# Fitting a minibinder to a DsrE family protein

The surface this binder covers is a patch of helices, strands and loops on a DsrE family protein from Sporomusaceae. Exposed isoleucines give it a nonpolar stretch, flanked by polar and charged side chains. The binder, 64 residues long, meets it with an N-terminal loop and two helices. Every structure and binding outcome described here comes from computation, not from measurement.

The target, which may be one domain of a larger protein: MLKAVLHVDEPIKWQLTLANTENLIADVGLENVTLEIIANAAAVKIFGSTESEVASVIEKMKELSNHNVKIIACRNALRANAINEDTLPSYITVVPAGITRIIKKQSEGYSYVKP

The starting binder: QEEIDFDGLTYVEARERVMAFFAEEIEAAREAGDPEMARAIRVERDATIDFLQELYRRRERASQ

Structure prediction before any mutation:
């Protein structure tokens, strides 16, 4: 079982991070991976955007969540960017601090990946 | 690229990175004029440091 946490901290990195996630699943097989994507800092701005380019990124997140990829947003980052967590898609999990989740996942044997 | 990758770090090095991360979040709360958020972040910081310290203690015991 390959376990990885992918860390995205800038909005421009979302497409690369999602592509890396898709490639990992394709290479290892969905039954052989456990993956989390954790967004903090400016990366959470994507959830407050209405731009059309963002819509395709959000749709890809939804597709990945349907394949048991957990997508997580940092509450501290959301608040700093004036994003109400109650407006997020239902498949987004919110945690108090993204770094704390990253530490916990590494303690559980997850590899850390920052695309 | 390895700023939050704790594999291979000493406790002192890991603690410094955690403190720096939370200092940035506390500053962002201050710039937003939200002292309640800054207080909440400090509480989370302290809890995270406690968890980090226990993680490193467990790693040390496992190596004996």
């Amino acid at each position: 079982m390959l376990k990885a946490v992918l860390h995205v901290d800038e909005p421009i990195k979302w497409q690369l991070t999602l592509a890396n996630t898709e490639n990992l699943i394709a290479d290892v097989g969905l039954e052989n991976v456990t993956l989390e994507i954790i967004a903090n800092a400016a990366a959470v701005k994507i959830f407050g955007s209405t731009e059309s380019e963002v819509a395709s990124v959000i749709e890809k997140m939804k597709e990945l969540s349907n394949h048991n990829v957990k997508i997580i947003a940092c509450r501290n980052a959301l608040r700093a960017n004036a994003i109400n967590e109650d407006t997020l898609p239902s498949y987004i999990t919110v945690v108090p601090a993204g770094i704390t989740r990253i530490i916990k996942k590494q303690s559980e044997g997850y590899s850390y990946v920052k695309p | 690229q390895e700023e939050i990758d704790f594999d291979g770090l000493t406790y002192v090095e890991a603690r410094e990175r955690v403190m720096a991360f939370f200092a940035e979040e506390i500053e962002a709360a201050r710039e937003a004029g939200d002292p309640e958020m800054a207080r909440a972040i400090r509480v989370e910081r302290d809890a995270t440091i406690d968890f980090l310290q226990e993680l490193y203690r467990r790693r040390e015991r496992a190596s004996q």

At the outset, the binder's N-terminal loop runs past the target's Gln106 and Tyr112. Its first helix reaches the target's Asn76, Ala97 and Ile99, while its second stretches from the target's Arg79 across Thr100 and Ile103 to Ser107. Each round makes one mutation in the working design, meaning the best binder so far, and is judged against it.

1. How would you categorise I41M: affinity-enhancing, affinity-reducing or affinity-neutral? Affinity-neutral, by prediction. Ile41, in the binder's second helix, rests against the target's Asn76. Methionine is also nonpolar but longer and more flexible, and it touches the target's Ala41 instead, with the binder adopting a different pose. The new arrangement appears to be an even trade, and the starting binder remains the working design.

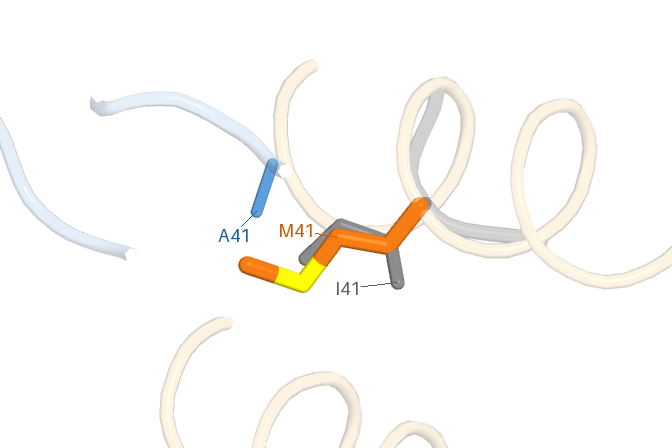
I41M near the target's Ala41, with the old binder laid onto the new pose, the old side chain in gray, the new one in orange and the target's residue in blue. These views use one predicted model apiece and draw its polar contacts as dashes; some don't hold up in repeat predictions, and the text doesn't count them.

2. Is there any binding benefit from F6L? Yes, a large predicted benefit. In the binder's N-terminal loop, Phe6 lies against the target's Ile103 and makes a backbone hydrogen bond to Gln106. Leucine keeps that bond and shifts its packing to Gln106 itself. The binder's Ile4 gives up the target's His7 and Ile102 but gains a backbone hydrogen bond to Tyr112, and the binder's Phe51 now reaches Ser107. A compact, branched side chain probably lets the loop settle more snugly against the target's strand. F6L enters the working design.

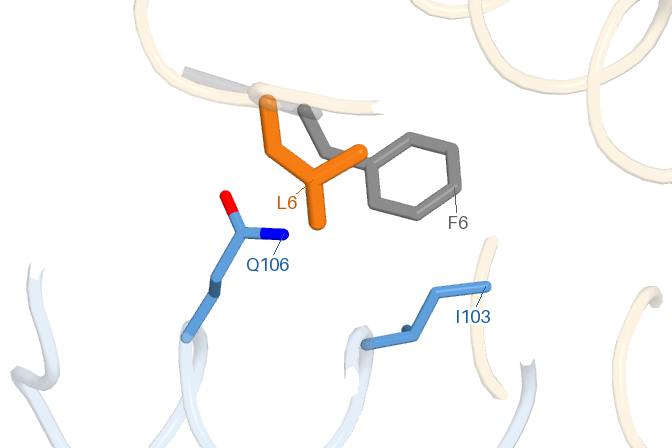
F6L, shown with the target's Ile103 and Gln106.

3. What is your verdict on A23G: a help, a hindrance or neither? Neither, according to the prediction. Position 23 lies in the binder's first helix and has no lasting contact with the target as either alanine or glycine. Glycine generally makes a helix less stable, but no cost is evident here. Ala23 stays.

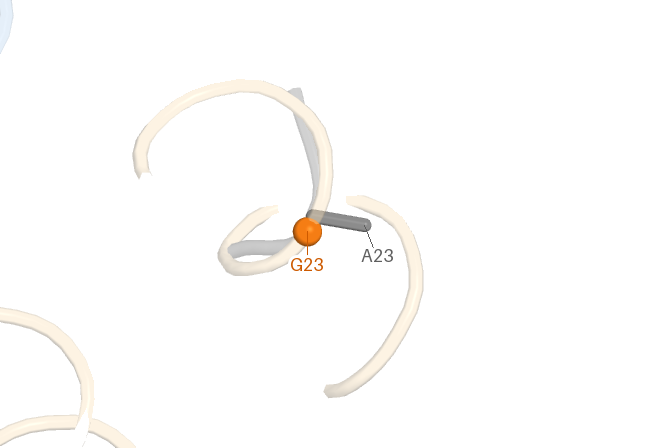
A23G, with no target residue close enough to be drawn.

4. If we swap in E25R, does the binder hold the target any differently? Yes, it is predicted to lose much of its hold. Glu25, in the binder's first helix, nestles against the target's Asn76 and hydrogen-bonds to it. With arginine, the complex cannot be modelled with confidence, so there are no new contacts to interpret. A likely reason is that the bulkier side chain cannot accept a hydrogen bond as glutamate can. Its positive charge may also sit poorly near the target's Arg79. Glu25 is retained.

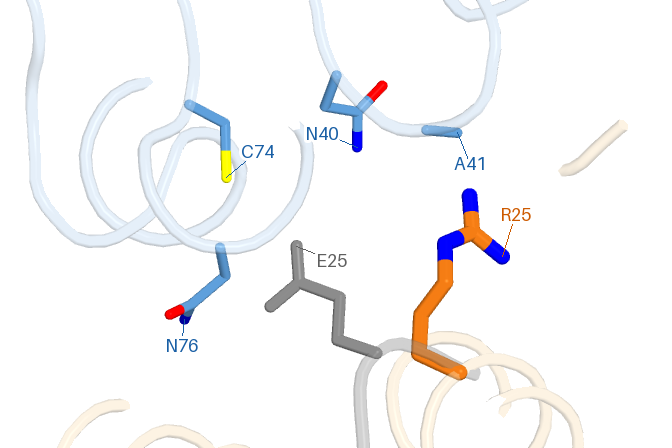
E25R, shown with the target's Asn40, Ala41, Cys74 and Asn76.

5. What is your call on M37L: keep, cut or indifferent? Indifferent, as predicted binding is flat. Met37, in the binder's second helix, leans on the target's Asn76 and Arg79. Leucine preserves those contacts and adds Ala80. Either nonpolar side chain seems able to cover this part of the target's helix, and the added contact brings no clear gain. The working design keeps methionine.

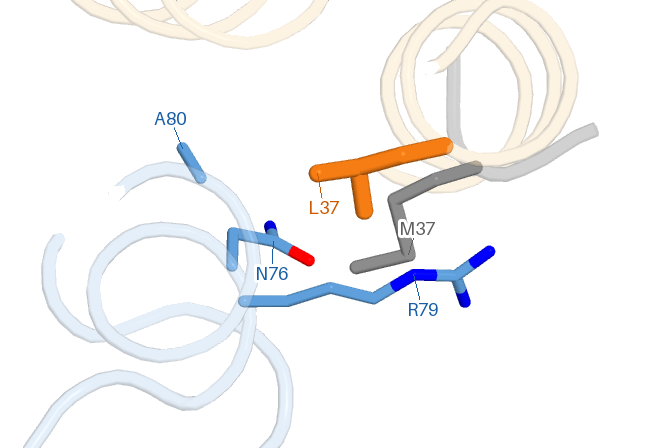
M37L beside the target's Asn76, Arg79 and Ala80.

6. Does L6E enhance affinity, reduce it or leave it alone? It sharply reduces predicted affinity. The binder's Leu6 sits against the target's Gln106 and bonds to it through the backbone. Glutamate holds no steady contact with the target, and the binder takes up another pose. A carboxylate is costly to remove from water, which may explain why it cannot fill leucine's place close to the target's nonpolar Ile103. Leu6 stays.

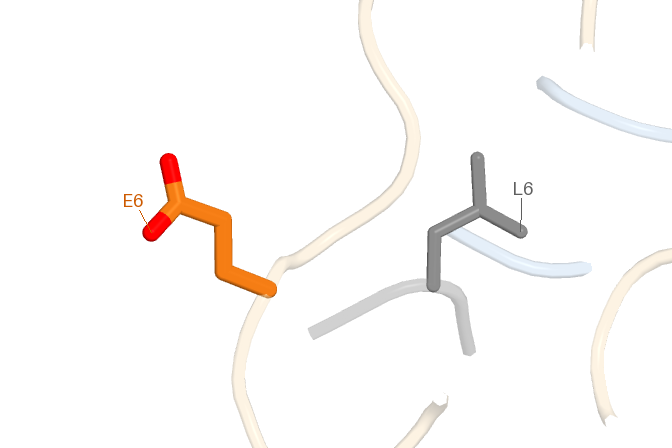
L6E, with the old binder laid onto the new pose and no target residue near enough to be drawn.

7. Does binding gain anything from D5S? No, it is a predicted liability. Asp5, in the binder's loop, lies against the target's Tyr112, and so does serine. The binder's Ile4 even picks up the target's Ile102, and its Met37 picks up Ala80, so the contacts do not explain the decline. Aspartate's charge, or its influence on the shape of the loop, may matter. The mutation is dropped.

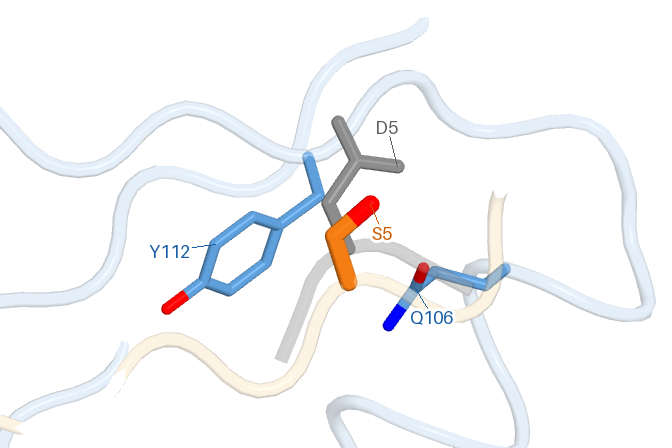
D5S, shown with the target's Gln106 and Tyr112.

8. Is F22Y a help, a hindrance or neither for binding? A major hindrance in the model. Phe22 projects from the binder's first helix onto the target's Ala97 and Ile99. Tyrosine keeps that packing and adds a hydrogen bond to Thr100, which looks attractive on paper. However, a polar group in a nonpolar site must shed its water and find room, and the new bond presumably fails to repay that cost. Phe22 remains.

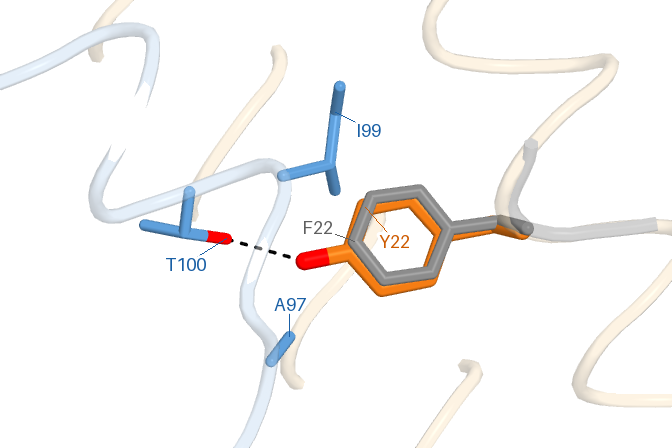
F22Y among the target's Ala97, Ile99 and Thr100.

9. With F21L in place, does the binder's grip change? Not really, as the computed grip is much as before. In the working design, Phe21 of the first helix touches the target's His7 and Ile99. Leucine keeps only Ile99, while the binder's Ile4, Glu25 and Met37 gain contacts with the target's Ile102, Ile99 and Ala80, respectively. Nonpolar cover for Ile99 seems sufficient here, with or without a ring. F21L is not carried forward.

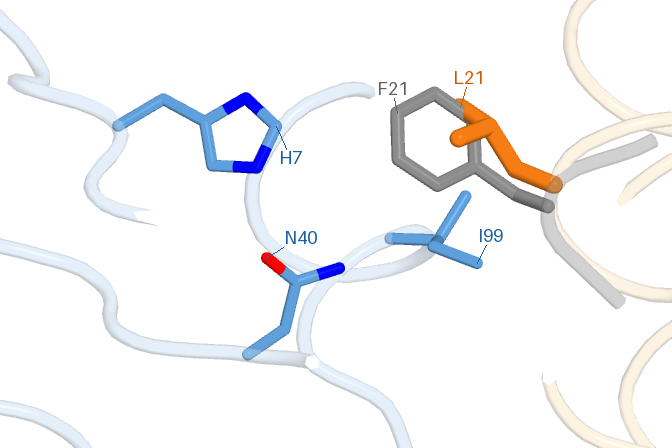
F21L, shown with the target's His7, Asn40 and Ile99.

10. Keep, cut or indifferent: where does A32T fall? Indifferent, with no real change in expected binding. Ala32, in the binder's first helix, only grazes the target's Ala80, and threonine makes no persistent contact. The position appears too peripheral for this small polar substitution to matter. Alanine stays.

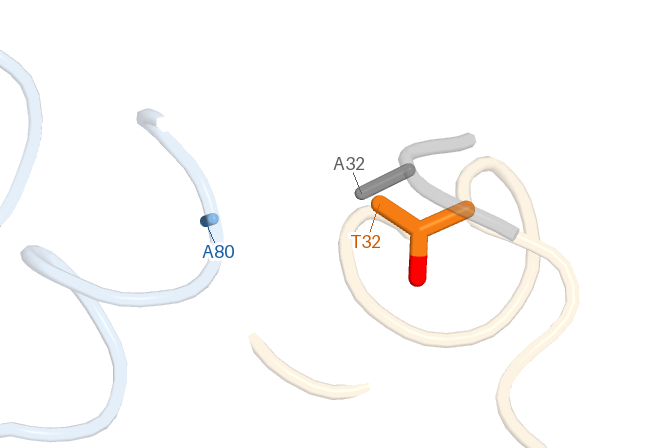
A32T near the target's Ala80.

11. Which category fits F51P: affinity-enhancing, affinity-reducing or affinity-neutral? Strongly affinity-reducing, by prediction. Phe51, in the binder's second helix, spreads across the target's Ile103, Lys104 and Ser107, whereas proline just brushes Ser107. Other contacts rearrange: the binder's Thr48 loses its hydrogen bond to the target's Thr100, and its Phe22 trades Ala97 for Thr100. Proline both removes a broad nonpolar face and lacks the backbone NH that a helix needs. Either could account for the loss, and this round cannot separate them. Phe51 is kept.

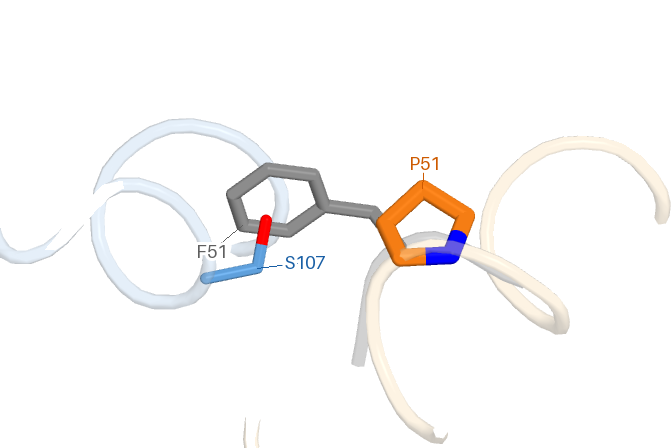
F51P near the target's Ser107, with the old binder laid onto the new pose.

12. Any binding benefit from D5Y? None, for predicted binding worsens. Tyrosine lies against the target's Tyr112 just as the binder's Asp5 does, and the neighboring Leu6 gains contact with the target's Ile103. Again the contacts offer no explanation. Since both small serine and large tyrosine fall short, aspartate's charge or its preferred loop geometry is a more plausible factor than size alone. Asp5 stays.

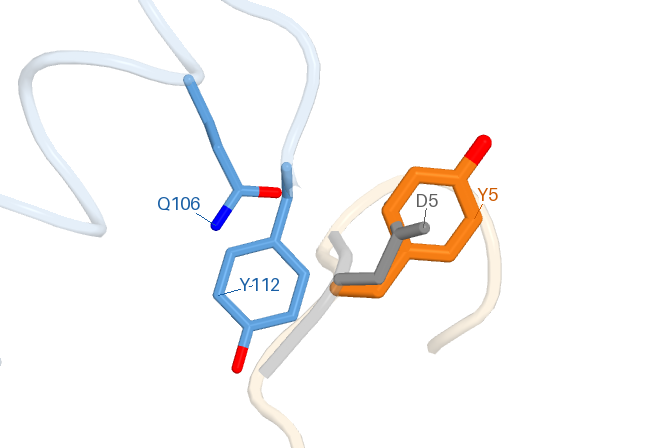
D5Y, shown with the target's Gln106 and Tyr112.

13. Would you judge F22H a help, a hindrance or neither? A serious hindrance to modelled binding. Where the binder's Phe22 covers the target's Ala97 and Ile99, histidine makes only glancing contact with Ile99. The binder's Glu25 also loses both its packing and its hydrogen bond with Asn76. New contacts from the binder's Gln1 to the target's Asp9, and from Leu6 to Ile103, do not compensate. Taken with tyrosine, this suggests that the site prefers a wholly nonpolar ring. The working design is unchanged.

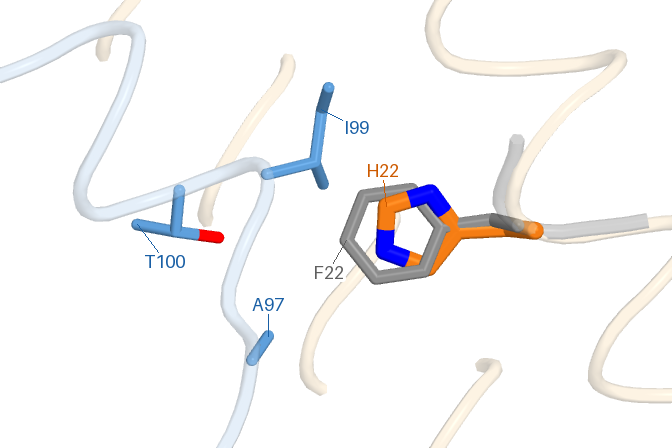
F22H among the target's Ala97, Ile99 and Thr100.

14. If L55F goes in, does the binder hold on any differently? No, its predicted hold is about the same. Leu55, in the binder's second helix, meets the target's Ser107. Phenylalanine does likewise, and the binder's Leu6 additionally touches Ile103. This edge of the interface seems to have room for a ring but little extra surface to offer it. Leu55 is retained.

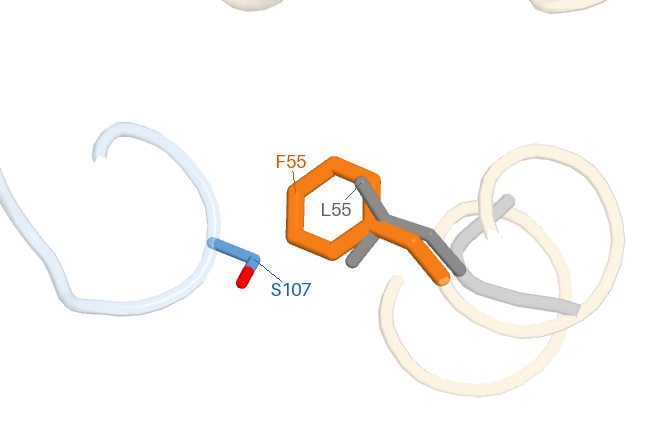
L55F beside the target's Ser107.

15. Should L6M be kept, cut or met with indifference? Cut, because predicted binding falls steeply. Methionine preserves the packing and backbone hydrogen bond of the binder's Leu6 with the target's Gln106, and adds Ile103. The binder's Ile4 regains the target's His7 and Ile102, its Glu44 regains Pro96, and its Phe51 loses Ser107. This resembles the starting arrangement with phenylalanine. Nonpolar character alone is apparently not enough, and leucine's shorter, branched shape may seat the loop better than either longer side chain. Leu6 stays.

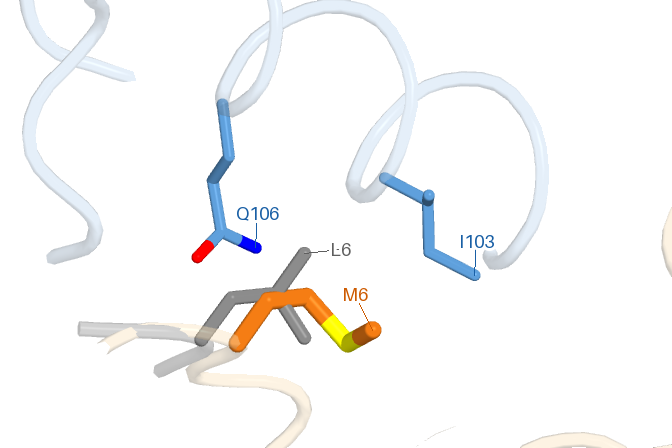
L6M, shown with the target's Ile103 and Gln106.

16. How does I4K classify: enhancing, reducing or neutral for affinity? Affinity-reducing, in the prediction. The binder's Ile4 tucks against the target's Ile99 and Tyr112, while its backbone hydrogen-bonds to Gln106 and Tyr112. Lysine sustains none of these contacts, and the pose changes. Isoleucine probably anchors the loop in a nonpolar nook that a flexible, charged side chain does not suit. The mutation is set aside.

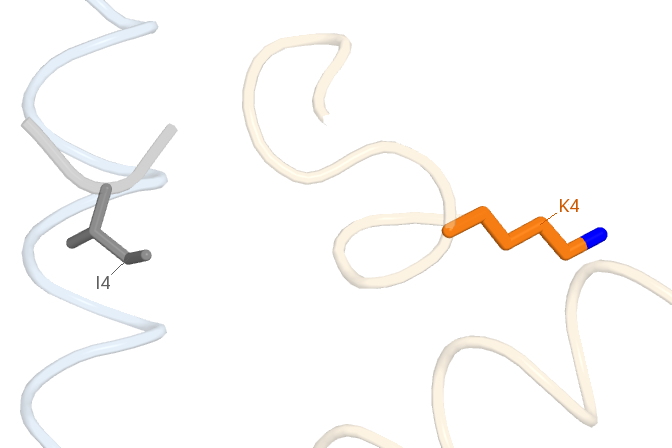
I4K, with the old binder laid onto the new pose and no target residue close enough to be drawn.

17. Does E44Q bring any binding benefit? Yes, a predicted benefit. In the working design, Glu44 of the second helix hydrogen-bonds to the target's Asn76, and glutamine does the same. The contacts therefore leave the gain unexplained. One possibility is that a neutral amide, which can both donate and accept hydrogen bonds, is easier to bury near the target's Pro96 and Ala97 than a carboxylate. E44Q joins F6L in the working design.

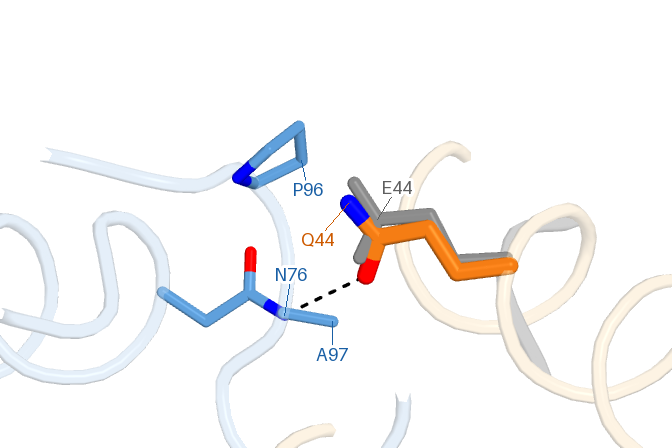
E44Q, shown with the target's Asn76, Pro96 and Ala97.

18. What is the verdict on E25F: help, hindrance or neither? A severe hindrance, as computed. Phenylalanine cannot supply the hydrogen bond that the binder's Glu25 makes to the target's Asn76, and no reliable placement of the binder emerges. Arginine had the same result, so positive charge cannot be the whole story. Both replacements are bulkier and lack glutamate's carboxylate, which suggests that this site needs a suitably sized hydrogen-bond acceptor. Glu25 remains.

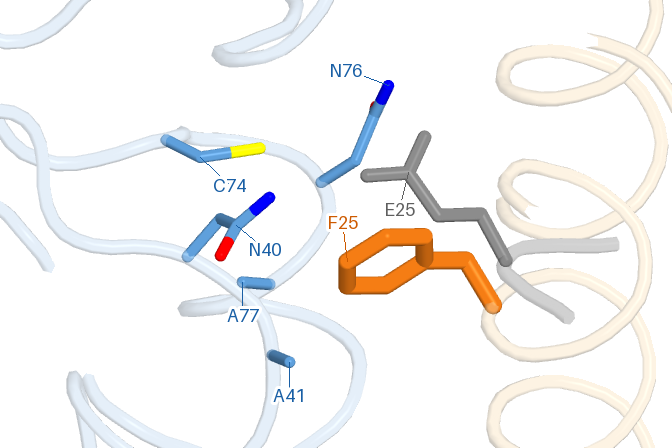
E25F, shown with the target's Asn40, Ala41, Cys74, Asn76 and Ala77.

The best design overall is F6L + E44Q. It is predicted to bind far better than the starting binder, and its interface is modelled with confidence.

Its sequence: QEEIDLDGLTYVEARERVMAFFAEEIEAAREAGDPEMARAIRVQRDATIDFLQELYRRRERASQ

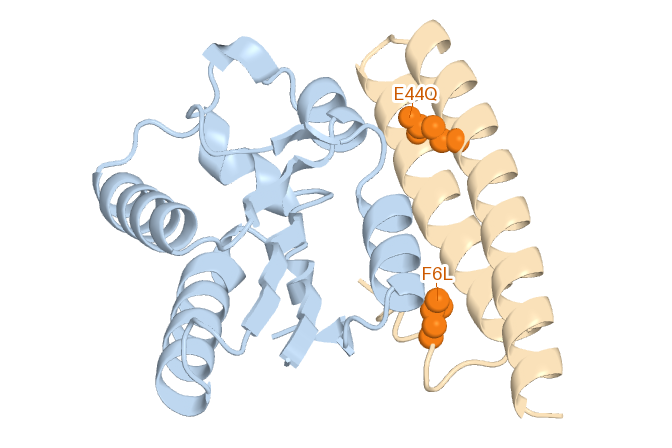
The final complex, with the target in pale blue, the binder in pale orange and the side chains changed by F6L + E44Q as orange spheres.

What does this target want from a binder? Along the target's Gln106 and Tyr112, the predictions favor a loop held by backbone hydrogen bonds, with isoleucine at binder position 4, aspartate at 5 and leucine at 6. Over the target's Ala97 and Ile99, they favor a nonpolar ring at binder position 22, and across Ile103, Lys104 and Ser107 they favor phenylalanine over proline at 51. The target's Asn76 is best served by hydrogen bonds from glutamate at binder position 25 and neutral glutamine at 44. The binder's Asp34 also forms a salt bridge with the target's Arg79, and its Thr48 hydrogen-bonds to Thr100, though no round tests either. Binder positions 21, 37, 41 and 55 tolerate the nonpolar alternatives tried, and the small changes at 23 and 32 matter little.

The predictions argue against lysine at binder position 4, serine or tyrosine at 5, a charged or longer side chain at 6, polar rings at 22, bulky replacements for glutamate at 25 and proline within the second helix at 51. Throughout, they favor side chains whose shape and polarity suit the site over those that merely add contacts.